The target is a response regulator receiver domain from a Lunatimonas protein. The site combines exposed hydrophobic side chains and loop backbone with a helix that carries charged residues. All structures and outcomes here are a model's predictions, and real binding may differ.

Target sequence: MKSTFSTLIVDDDKLALHYIMRRAKETLIPGDFHVAENGKEAIDKLEDLSDDTDQVLVLLDLNMPVMTGWDFLDLLTGKPYKEKTLVVIVTSSTSQIDKDRSKKYKEVIGYIEKPLATETLREVLYLFDNNLIVTKPD

Starting binder, a 74-residue minibinder: METPEEYARRFLAALERGDDAEAERILREFMSTHTGEDLQRFRQENPEIWQRVFVAMLRNRDFLDMVLDWYEAQ

Computed backbone of the complex, before any changes:
Amino acid sequence: MKSTFSTLIVDDDKLALHYIMRRAKETLIPGDFHVAENGKEAIDKLEDLSDDTDQVLVLLDLNMPVMTGWDFLDLLTGKPYKEKTLVVIVTSSTSQIDKDRSKKYKEVIGYIEKPLATETLREVLYLFDNNLIVTKPD
Amino acid sequence: METPEEYARRFLAALERGDDAEAERILREFMSTHTGEDLQRFRQENPEIWQRVFVAMLRNRDFLDMVLDWYEAQ
């Protein structure tokens, strides 16, 4: 079965995963929701999703064990499915260094400090229109 | 009474014609005659059509904001 859109939520904190999932669903974003608890699991799941999905939104925490959010972004850069992947960082870090670093990744379209507010995610979704979700020619 | 799928088809057709006023009327009629539960059922049963509607609403923020504000008020 082909899904045209999917959302992958990546965070090592299970309570954060539930909270972020709920907030993301409130935006009525289409497609299925998936979770990963570290960067390794996230990249593996993204590879699987990329075969069946036209576009994947990743809600990515930076501070995770095993493989950090930065490690995930570095790996994604070398993957062919990067072009169908959009990343919104959702993290506790308020560091300007982290925010500036995130801008070096083209797939990162947003940086949100936890907790995730629905209206903040809504504003980031409007950036989708300019990036990739509107891929159908006239 | 029209189904949510019928509203979605009319909405998309109106936008294809550039008739934003009719598209708005269609959304308001849907919101006045249906519930958030109806919308959720429609999304589950018609995911591809919902994606087309969602993407079309992203191109016109007023429509997406209108639907989300209505849904959150449920």

The binder initially covers the target's L28, I29 and P30 with R43 from helix 3 and W50, Q51 and F54 from helix 4. Its helix 5 lies against the target's L28 and Y126, with D65, D69 and E72 all forming salt bridges to target R122. Each candidate makes swaps in the incumbent, the best binder so far, and is compared with it.

The first candidate combines M31Q in helix 2 with L68F and E72D in helix 5, and predicted binding is greatly reduced. The model cannot place it reliably. Aspartate has less reach than the glutamate that paired with target R122, but the three effects cannot be separated.

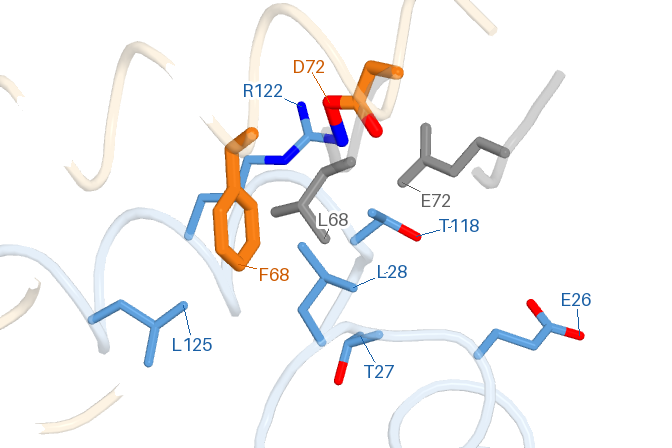
L68F and E72D near target T27, L28 and R122, with old side chains gray, new ones orange and target residues blue. These views use one predicted model apiece and draw its polar contacts as dashes; the description keeps to bonds found in a majority of the models.

With D65R, M66E, L68F and D69R, all in helix 5, predicted binding is improved. Two salt bridges to target R122 disappear, and E66 makes no lasting contact. F68 leaves the target's T27 but adds L125 and Y126 to L28 and R122, while R65 rests against Y126. The pose shifts, bringing helix 4 onto target F5. Broader hydrophobic contact may outweigh the lost charge pairs, though L68F was also in the previous candidate. This becomes the incumbent.

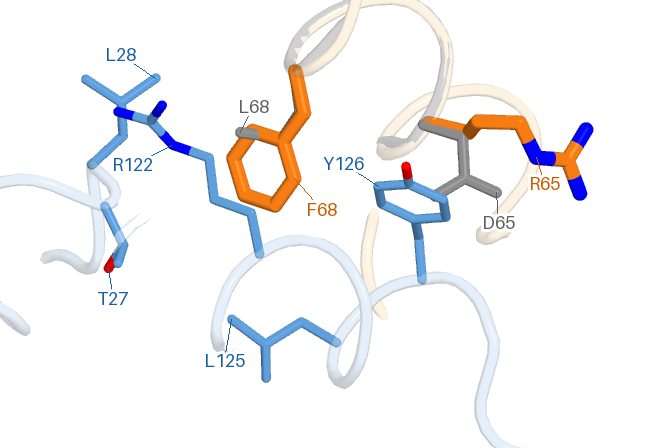
L68F and D65R near target L28, R122, L125 and Y126, with the old binder laid onto the new pose.

Q51R in helix 4, together with L64N, R65Q and Y71F in helix 5, sharply reduces predicted binding. No dependable pose emerges. One plausible cost is putting polar asparagine where leucine covered the target's L125 and Y126.

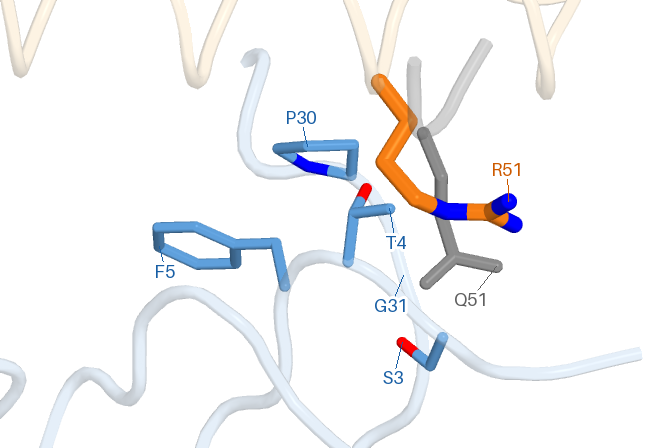
Q51R beside target T4, F5 and P30.

Next come Q51K, R61E, F68L and R69K, and predicted binding is again much reduced. Placement is uncertain. The swaps shrink the side chain at 68 and reverse the charge of helix 5's R61, which hydrogen-bonded to the backbone of target F128.

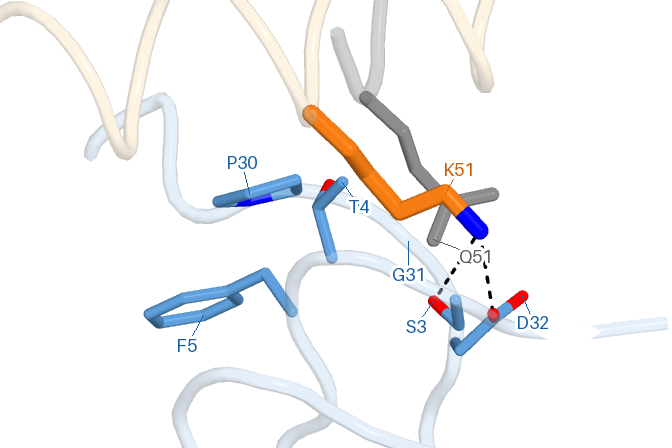
Q51K beside target T4, F5 and P30.

V55S in helix 4, with F68L and Y71F, leaves predicted binding heavily reduced. Serine loses valine's contact with target F5. L68 keeps the target's L28 and Y126 but lets go of R122 and L125, and F71 also leaves R122. New contacts from helix 3 around target L28 apparently cannot make up for this thinner coverage.

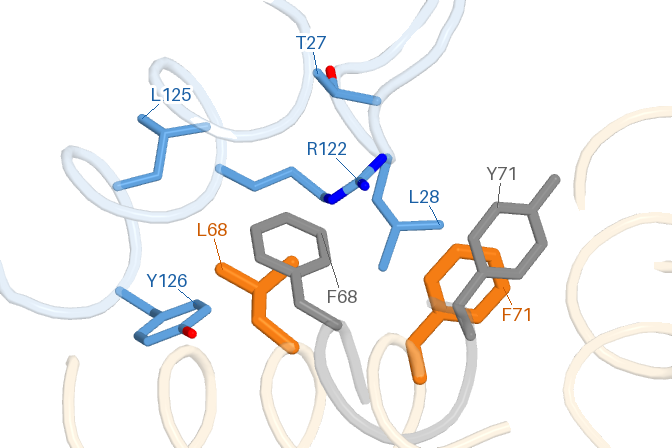
F68L and Y71F near target L28, R122, L125 and Y126.

For F54W and L58M in helix 4 plus Y71L, the result is a large reduction in predicted binding. W54 trades target F5 for L28, M58 reaches target Y126, and L71 loses target R122. The binder's F68 also slips off L125. All three replacements are hydrophobic, which suggests that shape matters as well as chemistry.

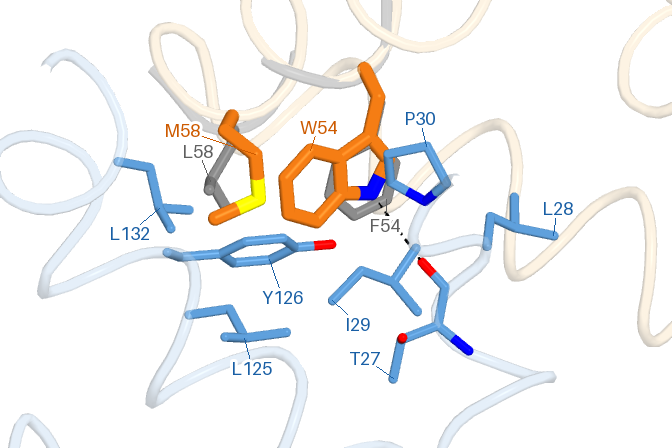
F54W and L58M near target L28, I29, P30 and Y126, with the old binder laid onto the new pose.

Predicted binding is strongly reduced when R43D, R52S and L64F are combined. The model settles on no pose. Short, charged aspartate seems a poor substitute for arginine's long stem against target L28, and phenylalanine may crowd target L125 and Y126. R52 had no stable contact to lose.

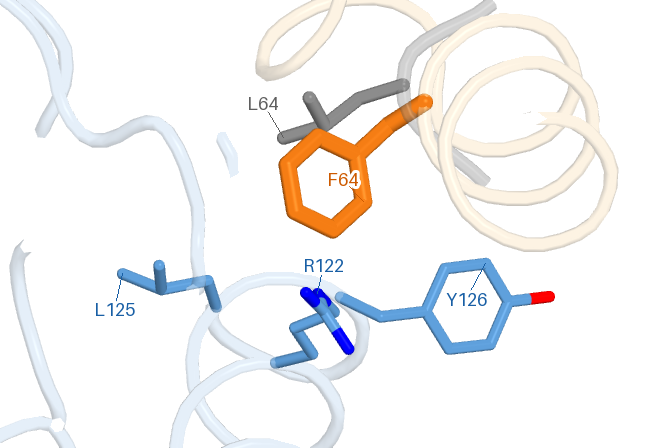
L64F near target R122, L125 and Y126.

A candidate with V55Q, R61Q and F68Q shows greatly reduced predicted binding. In a shifted pose, the binder's Q55 leaves target F5, and Q61 exchanges the target's Y126 and F128 for a hydrogen bond to D129. Q68 still touches the target's L28, L125 and Y126, but an amide probably covers them less well than a ring.

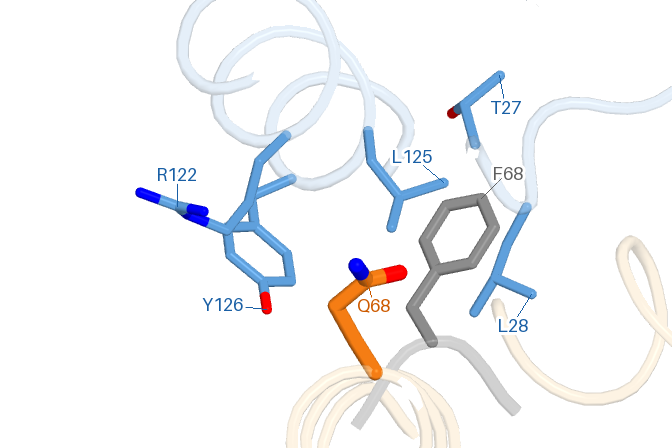
F68Q near target L28, L125 and Y126.

R61W, R65K, F68M and Y71K rework helix 5, and predicted binding is steeply reduced. The binder docks differently, with W61 against the target's I112 and V124 and M68 against its E123 and L127. Neither lysine holds a contact, so none of the four positions keeps its former partners.

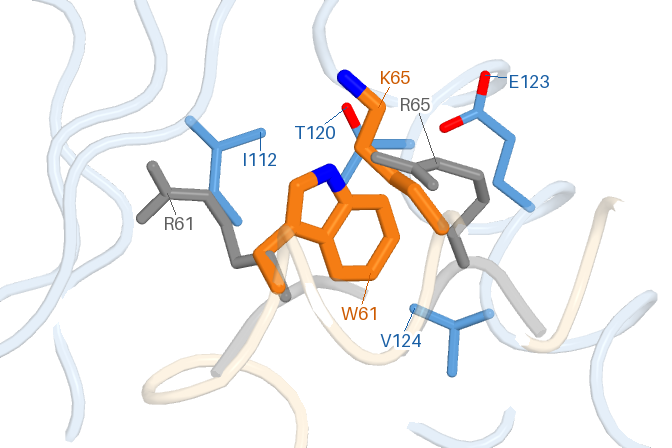
R61W and R65K near target I112, E123 and V124, with the old binder laid onto the new pose.

With R43A, W50R, F68Y and R69G, predicted binding is much reduced. There is no trustworthy pose to inspect. Helix 4 loses the tryptophan that lay on target P30 and hydrogen-bonded to the backbone of L28, and glycine may loosen helix 5.

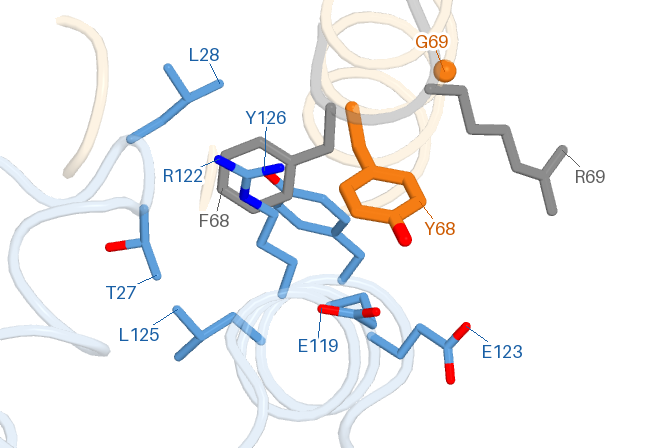
F68Y and R69G near target L28, R122 and Y126.

Q40F in helix 3 joins Q51R, F54Y and F68Y, giving a large reduction in predicted binding. The pose is unresolved. Both tyrosines add a hydroxyl to a ring that sat among largely nonpolar target side chains, where it could be costly to bury.

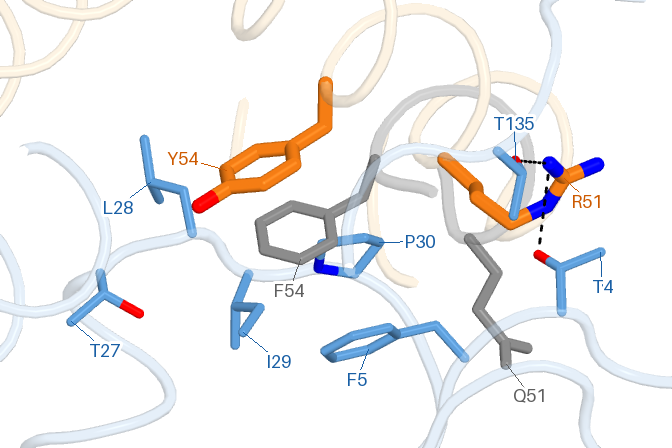
Q51R and F54Y near target T4, F5, I29 and P30.

Q51V, the loop swap N60Q and R65K together improve predicted binding. V51 stays against the target's T4 and P30, a good match for a small nonpolar side chain, although the hydrogen bond to F5's backbone goes. K65 keeps the contact with target Y126, and Q60 has no regular partner. The binder's R59 gains a hydrogen bond to the backbone of target V134. No swap can be credited alone, and all three carry into the new incumbent.

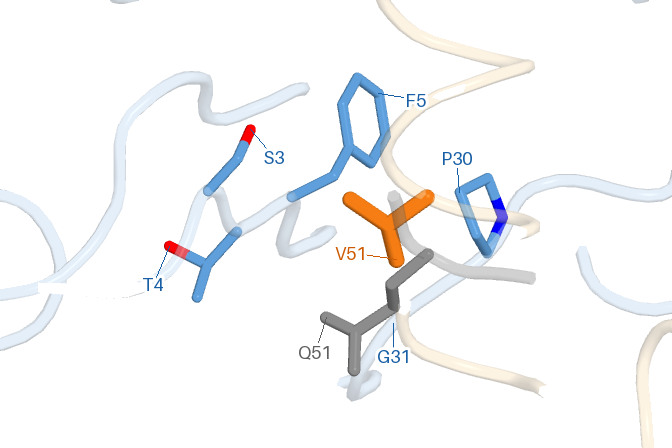
Q51V beside target T4, F5 and P30.

After R43M, V51Q, F68E and R69D, predicted binding is sharply reduced. M43 keeps target L28, but Q51 leaves target P30 and D69 loses arginine's hydrogen bond to target Y126. E68 forms a salt bridge with target R122 while giving up L28, L125 and Y126, apparently a poor exchange. The pose shifts, taking the binder's F54 and L58 off target F5.

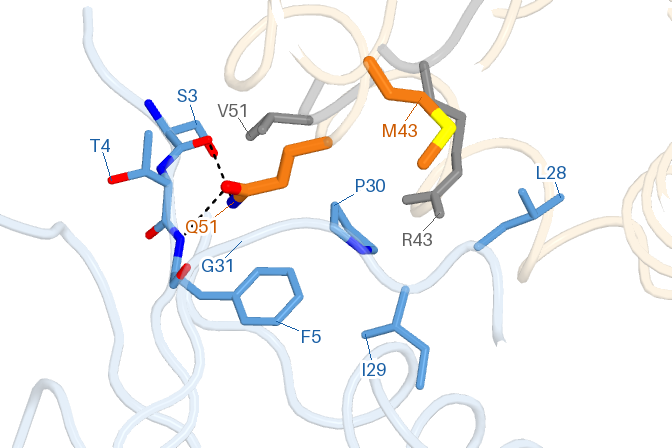
V51Q and R43M near target T4, F5, L28 and P30.

The set W50L, R61W, K65W and E72N greatly reduces predicted binding. The model finds no convincing placement. The swaps remove the side chains that hydrogen-bonded to the target backbone at L28 and F128, along with the salt bridge to R122, and any of these losses could contribute.

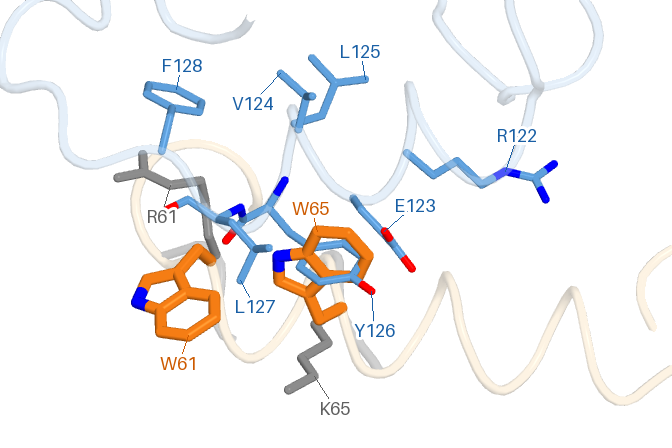
R61W and K65W near target Y126 and F128, with the candidate laid onto the incumbent's pose.

R52M, R61K and F68Y come next, with predicted binding heavily reduced. Position 52 stays out of contact. K61 loses the target's Y126 and F128, perhaps because lysine lacks arginine's flat, multi-donor tip. Y68 hydrogen-bonds to the backbone of target L28 but leaves R122, L125 and Y126 as the pose shifts.

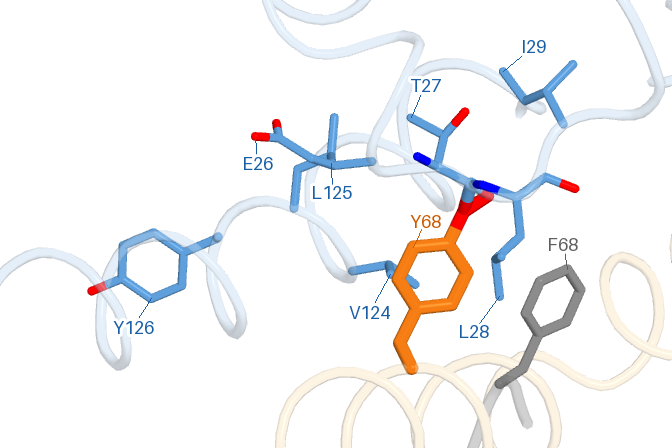
F68Y near target T27, L28 and V124.

Predicted binding is far lower with E48F, F54M and R59Q, all in helix 4. Docking is uncertain. Flexible methionine may fill the space among the target's F5, I29 and P30 less well than a ring, and glutamine may fall short of its V134.

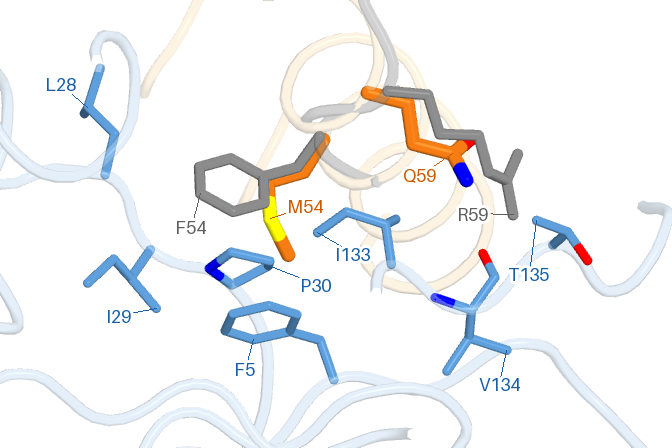
R59Q and F54M near target F5, P30 and V134, with the candidate laid onto the incumbent's pose.

Combining R43A, R52L and F54M also leaves predicted binding much reduced. Again the pose is unreliable. The recurrence of F54M casts suspicion on it, but alanine at 43 also removes most of a side chain that covered target L28.

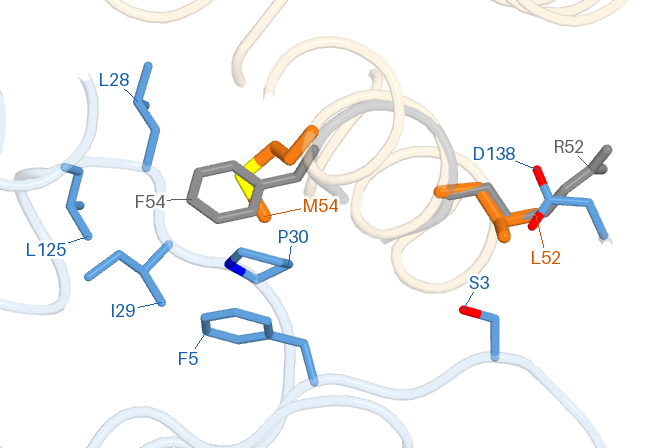
F54M and R52L near target F5, I29 and P30, with the candidate laid onto the incumbent's pose.

L12N in helix 1, with K65Y and Y71I, strongly reduces predicted binding. No clear pose results. L12 had no consistent target contact, so asparagine might disturb the binder's own fold. The other swaps change the side chains facing the target's Y126 and L28.

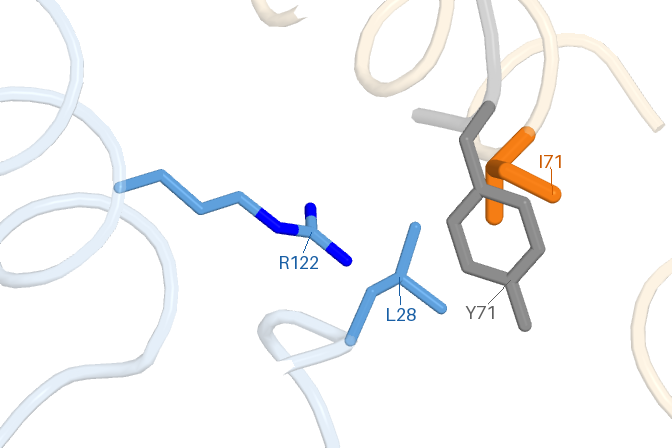
Y71I near target L28 and R122.

With R43M, L64Y and K65D, predicted binding is greatly reduced. D65 regains its original salt bridge to target R122 and hydrogen bond to Y126, while Y64 leaves target L125 and bonds to T27's backbone. M43 keeps target L28. The pose shifts and helix 4 loses contacts with the target's F5 and V134, which may outweigh the new polar bonds.

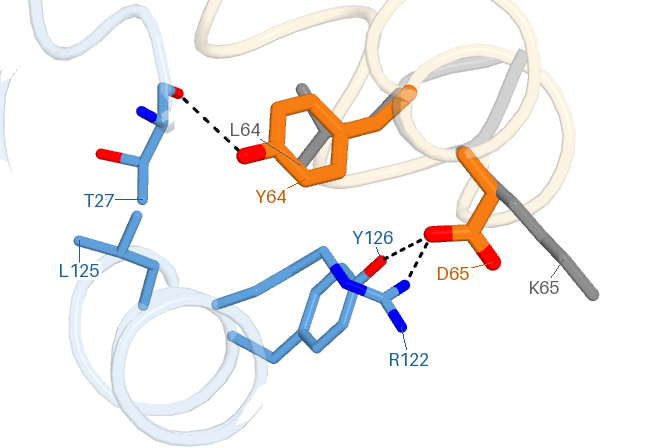
L64Y and K65D near target T27, R122 and Y126, with the old binder laid onto the new pose.

The best design is the incumbent carrying Q51V, N60Q, D65K, M66E, L68F and D69R. Its predicted binding is greatly improved over the start, and its interface is modelled with confidence.

Final binder: METPEEYARRFLAALERGDDAEAERILREFMSTHTGEDLQRFRQENPEIWVRVFVAMLRQRDFLKEVFRWYEAQ

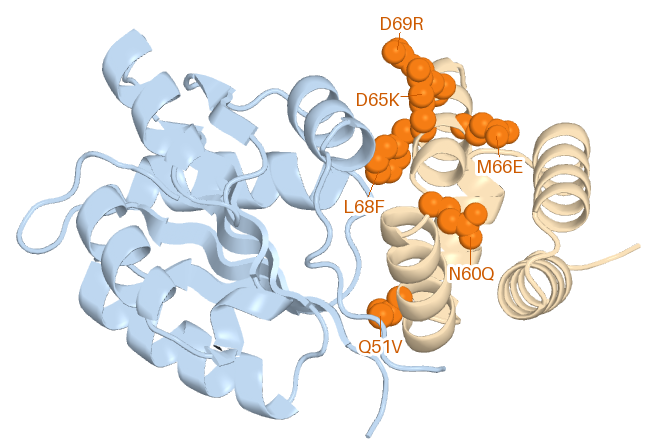
The whole final complex, target pale blue and binder pale orange, with side chains that differ from the start as orange spheres.

The predictions favor a binder that covers both hydrophobic patches at once, although swaps always came in groups and individual preferences are inferred. In helix 4, that means a small nonpolar residue at 51, phenylalanine at 54, and V55 and L58, together covering the target's T4, F5, I29, P30 and F128. In helix 5, it means leucine at 64 and phenylalanine at 68 over the target's L125 and Y126, with F68, Y71 and helix 3's R43 surrounding its L28.

Around these, the favored design uses W50, R59 and R61 to hydrogen-bond to the target backbone at L28, V134 and F128. Long basic side chains at 65 and 69 meet target Y126, and E72 supplies one salt bridge to R122. The predictions argue against replacing the rings at 54 and 68, even with tyrosine, and against adding charge pairs with target R122 at the expense of hydrophobic contact, especially with F5.